A binder for this site on the DUF2262 domain-containing protein from Bacteroidales has to satisfy different kinds of chemistry at once. A helix offers leucine and isoleucine side chains, nearby strands and loops expose tryptophans, and lysines and glutamates lie among them. The problem is to cover the greasy surfaces while giving the charges suitable partners or access to water.

The target sequence is: MNHIKKLAIALLGRKREYAIKGLGVFHSKVCDWWPNERCGWWCTLQLPSYSAETVIWLDGDTSAPLPRQILDLQVLLENWKSVNERVGSRLPDESRLAHKEEIYASWQNRFYPEEIKLSEKYNNSWEITFTTYDLDYSFSFIWKNNTIQNLILDH

The starting design, an 87-residue minibinder, is: MRRVKTFSALGFRVVVERRGAIMYDVKVYNEAGELVAEKGPRPEPGEDYILVEVEDENGEEVAVVAVDVKPRFALVVSDDATRAHDL

The two are predicted to dock like this:
Amino acid sequence: MNHIKKLAIALLGRKREYAIKGLGVFHSKVCDWWPNERCGWWCTLQLPSYSAETVIWLDGDTSAPLPRQILDLQVLLENWKSVNERVGSRLPDESRLAHKEEIYASWQNRFYPEEIKLSEKYNNSWEITFTTYDLDYSFSFIWKNNTIQNLILDH
Amino acid sequence: MRRVKTFSALGFRVVVERRGAIMYDVKVYNEAGELVAEKGPRPEPGEDYILVEVEDENGEEVAVVAVDVKPRFALVVSDDATRAHDL
């Protein structure tokens, strides 16, 4: 292994893990280059009905994700059917207005939830991004109070 | 979303394009504007970073660009210097 490569890997920070029953193992890194408030936690989950994993981000400190956010995530995932229902009620009209119906008309078969993270503006408010399995097209929105806000079609 | 960040470090110009939550295309150009290394879009197997090794004409590694996808930042590392950039 090259000396520069070894140094680069060492500088990426110290790894942390936090296991959550029913969700899996969350990972973080303690990085001396960044302030403590940048101690994000992440995991990958394969939600039912999709053939790719979802990356989920939580805030936390150097030892654990925030307990409130873990609880809020569990509720979100338990209610995932509602997310799909609201997307189905909104996305067809938005795609028609954007003249992109060919891309989004069959979104349930082409898209998966690639990323879920908390919105910086709201507690228990989630930014959710769906993307195609080939990563060419996406849409994202804010999920709060069982409603979709700021639906954006991208690419 | 298609987000592109460009920065210069240690004599290289680095172009990082976000392709997904943990997926980045990383391209490294020399001072003459030539593409000298690239990698992506997926992190190293079993890891949460992308390493782009920059070699000289003799195949010797002179720098490494490390893109950490969690949390999102880049390092450019040589044998005597390190630079960090927020992504």

Structures and effects on binding are all computed from a model's assessment of the interface, and none is measured. Each candidate is built on, and compared with, the best design so far, called the incumbent.

The first candidate is Val77→Arg, at a binder strand position resting against Ile4, Leu7 and Ala8 of the target helix. The predicted effect on affinity is beneficial, and this becomes the incumbent. Arginine keeps the same partners, while the binder's Glu61 gains a hydrogen bond to target Asn2. Arginine's hydrocarbon stem can probably stand in for valine while its charged tip reaches water.

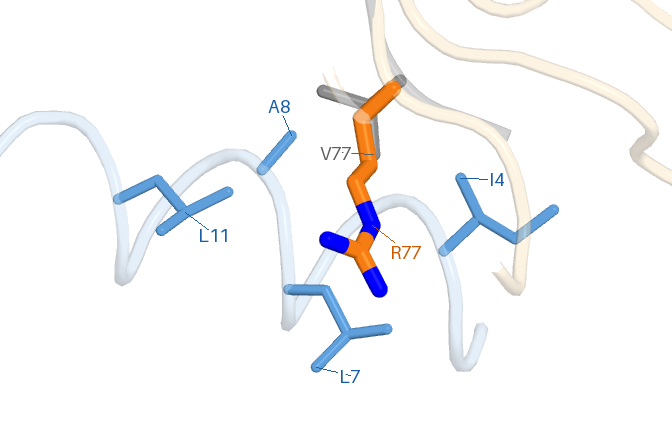
Val77→Arg beside target Ile4, Leu7, Ala8 and Leu11, with the old side chain gray, the new one orange and target residues blue. In every panel, a dashed line is a polar contact in that particular model; the discussion ignores those that don't recur across predictions.

Consider Tyr49→Asn/Glu61→Met/Ala63→Lys/Pro71→Ala. Tyr49 covers the target's Ile9 and Leu12, Glu61 hydrogen-bonds to Asn2 and the helix backbone, Ala63 grazes Ile4, and Pro71 meets Glu37 and Arg38. Predicted binding worsens sharply, and the model cannot place the binder reliably. Lost aromatic cover and hydrogen bonds are plausible causes, but no substitution can be singled out.

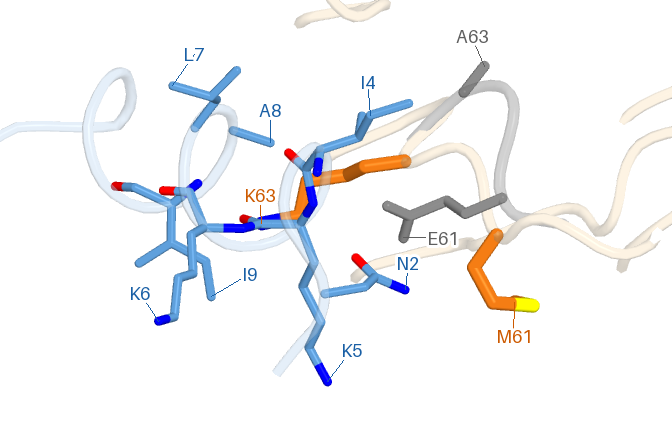
Glu61→Met and Ala63→Lys, overlaid on the incumbent's pose, near target Asn2, Ile4 and Lys5.

Ser78→Phe alters a loop residue that only brushes the target's Ile4. This binder is predicted to bind more weakly than the incumbent. The phenylalanine finds no lasting partner, so it may add exposed hydrophobic surface for no return.

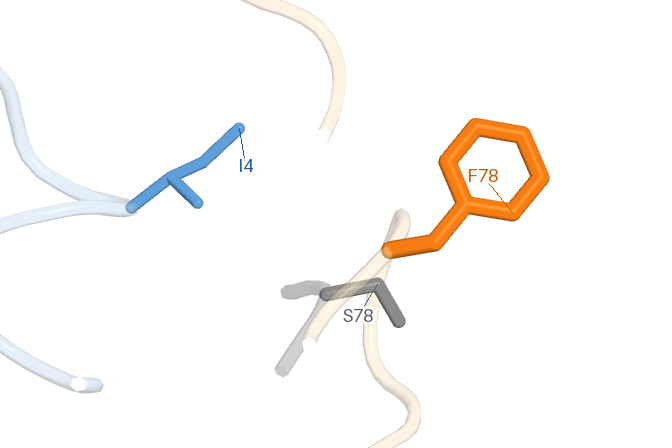
Ser78→Phe near target Ile4.

Asp68→Pro changes a strand residue in light contact with the target's Leu12 and Lys29. The expected effect on affinity is severely detrimental, with no dependable binding arrangement. Proline lacks the amide hydrogen used in strand pairing and may distort the sheet; it also removes a negative charge near Lys29.

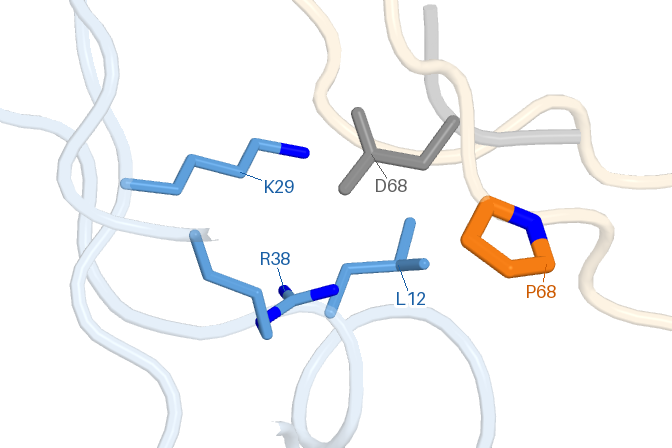
Asp68→Pro, overlaid on the incumbent's pose, with target Leu12, Lys29 and Arg38.

Now take Gly20→Tyr/Ala66→Trp/Val69→Ile/Asp79→Tyr. On the target, Gly20 skims Glu114, Ala66 sits against Leu12, Val69 grazes Trp42 and Trp57, and Asp79 meets Ile4. The set greatly worsens modelled binding and leaves the pose uncertain. Every replacement is larger, which suggests crowding without showing where.

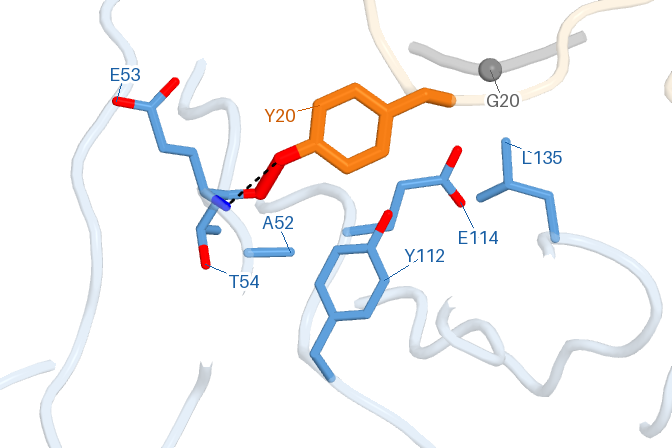
Gly20→Tyr with target Tyr112, Glu114 and Leu135.

Arg2→Lys keeps the charge of a loop residue that has no lasting target partner. This binder is predicted to bind far more weakly than the incumbent and has no reliable placement. The contacts do not explain the loss.

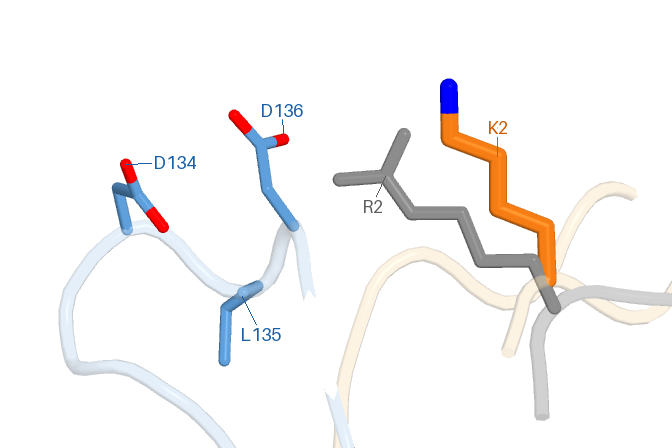
Arg2→Lys, overlaid on the incumbent's pose, near target Asp134, Leu135 and Asp136.

Glu53→Tyr replaces a strand residue that forms a salt bridge with the target's Lys5 and a hydrogen bond with Asn2. The computed effect on affinity is strongly detrimental, and the docking becomes uncertain. A bulky neutral ring may fit poorly where a carboxylate suited these polar partners.

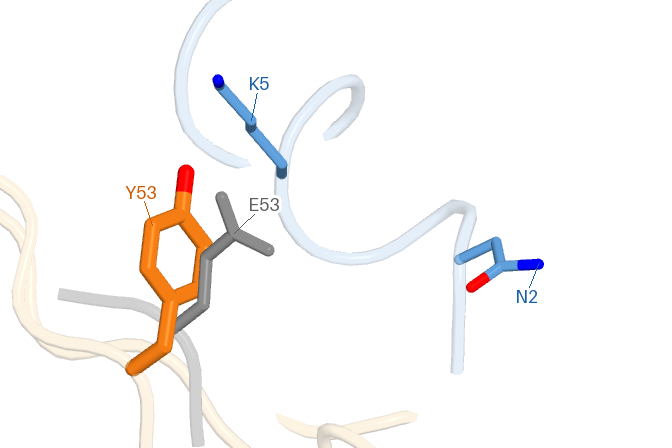
Glu53→Tyr beside target Asn2 and Lys5.

Consider Gly20→Val, at the end of the binder's second strand, where glycine just reaches the target's Glu114. Predicted binding deteriorates greatly, with no trustworthy pose. A branched side chain may lack room or restrict the bend into the next loop.

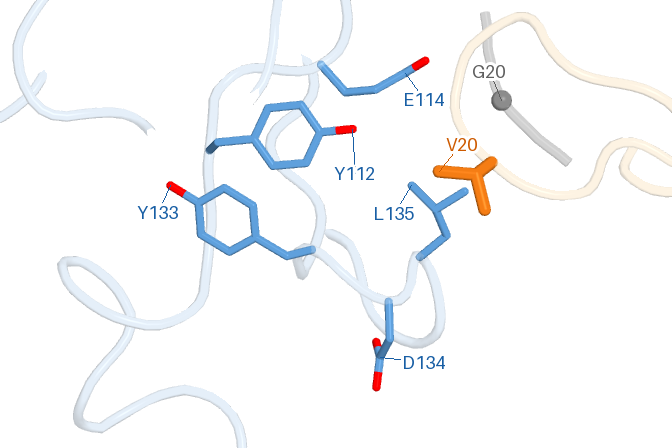
Gly20→Val, overlaid on the incumbent's pose, near target Tyr112, Glu114 and Leu135.

Leu75→Asn changes a strand residue nestled against the target's Ala8, Leu11 and Trp33. The candidate is expected to bind much more weakly than the incumbent, and no convincing complex emerges. Although similar in size to leucine, asparagine probably pays to shed water in a hydrophobic patch with little to satisfy its amide.

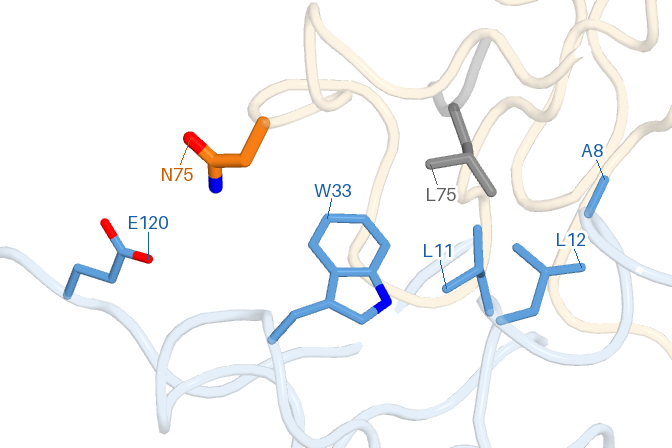
Leu75→Asn, overlaid on the incumbent's pose, with target Ala8, Leu11, Leu12 and Trp33.

Arg19→Lys shortens a strand side chain in marginal contact with the target's Leu135. The predicted effect on affinity is heavily detrimental, and the binder's position is unresolved. So faint a contact does not account for this, but it shows that conserving charge is no guarantee.

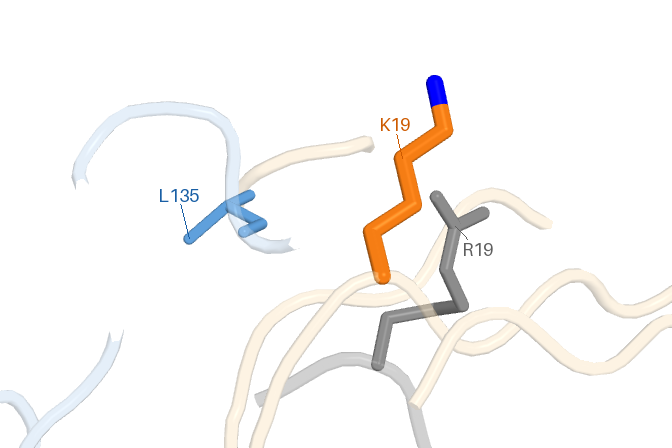
Arg19→Lys near target Leu135.

With Gly20→Asn, a small polar side chain enters where glycine skims the target's Glu114. Modelled binding is much worse, without a well-defined pose. Asparagine often tolerates glycine-like backbone angles, so lack of space may be part of the problem.

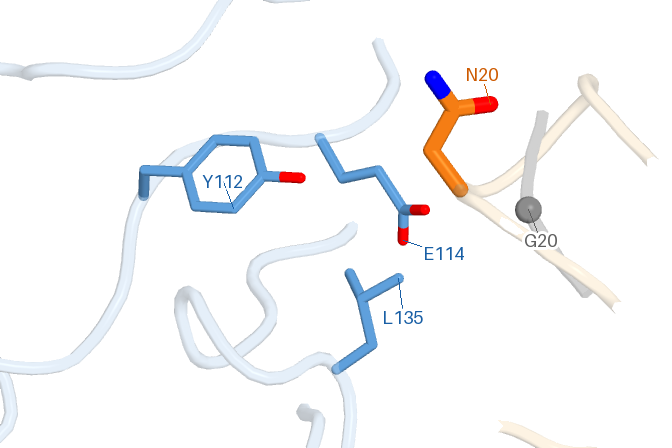
Gly20→Asn with target Tyr112, Glu114 and Leu135.

Next is Gly20→His/Val62→Tyr/Val64→Tyr/Arg72→Met. Gly20 borders the target's Glu114, Val62 grazes Ile4, Val64 fits against Ile4, Lys5 and Ala8, and Arg72 forms a salt bridge with Glu115. This binder is predicted to bind far more weakly than the incumbent and cannot be placed with confidence. Added bulk and the missing charge could both contribute.

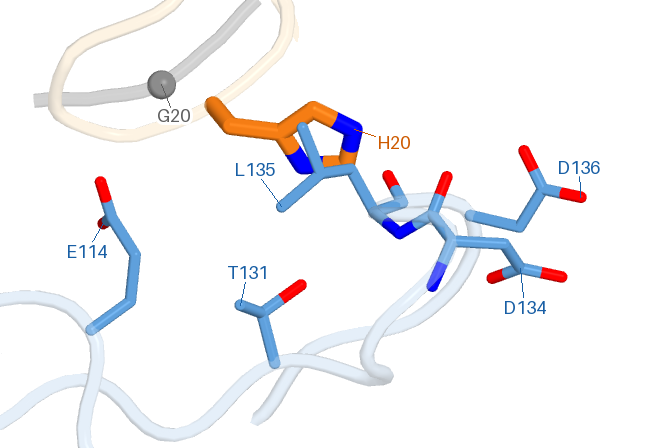
Gly20→His, overlaid on the incumbent's pose, near target Glu114, Thr131 and Leu135.

Arg72→Leu changes only the strand arginine, which pairs with the target's Glu115 while lying near the like-charged Lys117. The expected effect on affinity is severely detrimental, with no settled pose. Leucine, like methionine, cannot form the salt bridge, which seems to be worth more than any relief from repulsion.

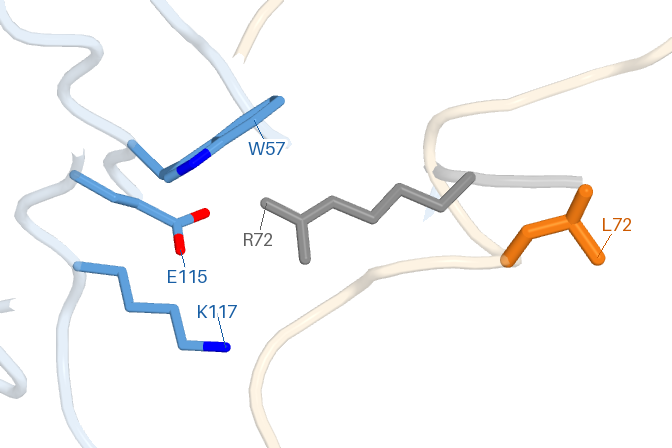
Arg72→Leu with target Trp57, Glu115 and Lys117.

Consider Gly20→Glu, again at the glancing contact with the target's Glu114. Predicted binding falls steeply, and the placement is unreliable. Charge repulsion may contribute, but valine and asparagine fare badly too, so the shared explanation is probably a need for glycine's smallness or flexibility.

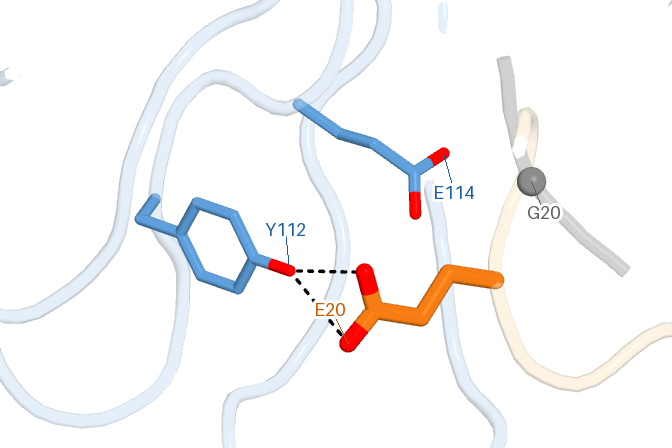
Gly20→Glu near target Tyr112 and Glu114.

In Arg3→Lys/Lys70→Tyr/Ala84→Val/His85→Phe, the original Arg3 has no lasting target contact, the loop residue Lys70 lies against the target's Trp42 and Trp57, Ala84 meets Trp33 and Trp34, and His85 brushes Trp34. This binder is predicted to bind more strongly than the incumbent and replaces it, carrying the whole set forward.

The pose shifts. Tyr70 hydrogen-bonds to the backbone of target Gly13 and rests against Lys29, Val30 and Cys31. Val84 touches Trp34, Phe85 has no consistent partner, and Lys3 approaches the like-charged Lys117. Tyrosine's mix of ring and hydroxyl is an appealing explanation, though its contribution is not isolated.

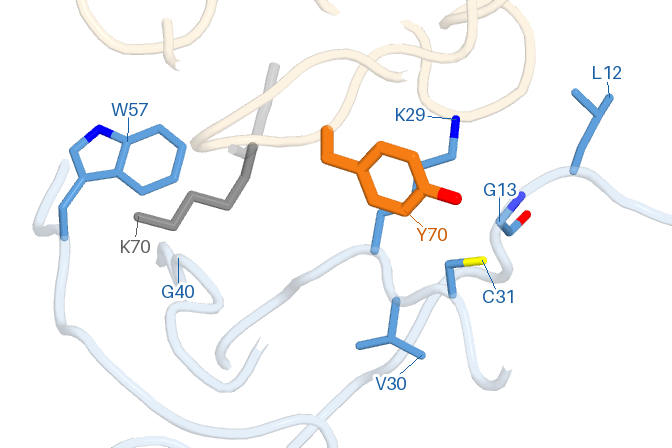
Lys70→Tyr with target Gly13, Lys29, Val30, Cys31 and Trp57.

Pro71→Arg alters the neighboring loop residue, now against the target's Lys29, Gly40 and Trp57. The computed effect on affinity is strongly beneficial, making this the incumbent. The pose moves again, and Arg71 hydrogen-bonds to the backbone of target Leu12 while lying along Lys29 and Trp42. The binder's Tyr49 regains contact with Ile9, and its Glu53 loses the salt bridge to Lys5, so that pairing appears dispensable in this pose.

Arginine's reach and hydrogen bonding, perhaps with a freer loop, seem to outweigh the like charge of Lys29. The earlier alanine here came with other substitutions and cannot tell us whether removing proline alone helps.

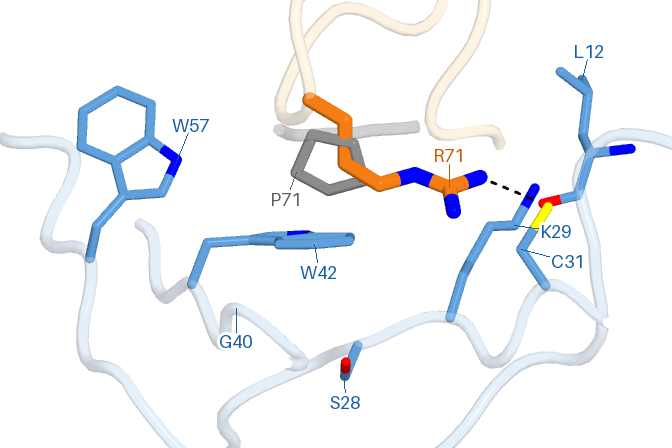
Pro71→Arg with target Leu12, Lys29, Trp42 and Trp57.

Val52→Ala trims a strand residue that makes no lasting target contact. Predicted binding is about the same, so the incumbent stays. Alanine also has no partner, and small changes elsewhere, including the return of the salt bridge between binder Glu53 and target Lys5, bring no net gain.

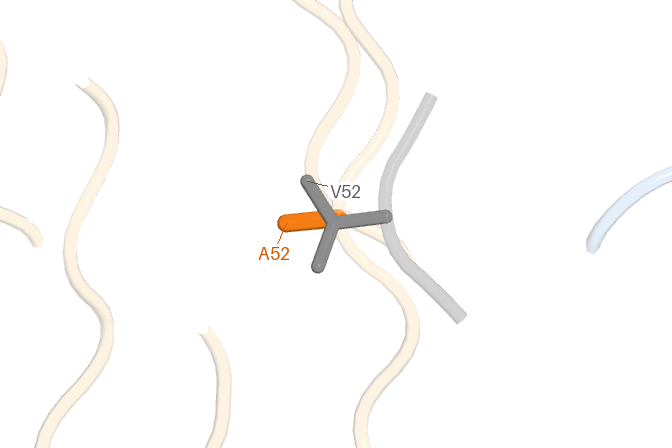
Val52→Ala, with no target residue close enough to be drawn.

The best design overall carries Arg3→Lys/Lys70→Tyr/Pro71→Arg/Val77→Arg/Ala84→Val/His85→Phe. It has a confidently modelled interface and is predicted to bind far better than the starting design.

Its sequence is: MRKVKTFSALGFRVVVERRGAIMYDVKVYNEAGELVAEKGPRPEPGEDYILVEVEDENGEEVAVVAVDVYRRFALVRSDDATRVFDL

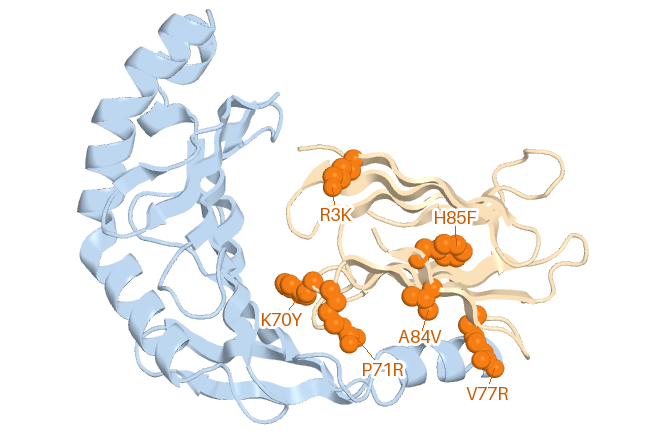
The final complex, with the target pale blue, the binder pale orange and side chains that differ from the start as orange spheres.

The predictions favor a binder that covers the target helix, from Ile4 to Leu12, with hydrophobic side chains. Binder Tyr49, Leu51, Val64, Phe73 and Leu75 supply that cover, together with the stem of Arg77, while Phe73, Leu75 and Val84 extend it to target Trp33 and Trp34.

Around the target's Trp42 and Trp57, they favor side chains that both pack and make polar contacts. Binder Tyr70 ends up against Trp42 and Val55, hydrogen-bonded to Thr44, and Arg71 reaches the backbone of Leu12. Binder Arg72 supplies a positive charge for target Glu115, Asp48 a negative one for Lys29, and Glu61 a hydrogen bond for Asn2. The binder's Ala21 makes a backbone hydrogen bond to target Glu114, with Gly20 best left as glycine beside it.

On the binder, the predictions argue against a polar residue at 75, a neutral hydrophobe at 72, proline at 68, and aromatic rings at 53 or 78. Even lysine in place of Arg2 or Arg19 is disfavored, so a residue with little target contact cannot be assumed free to change.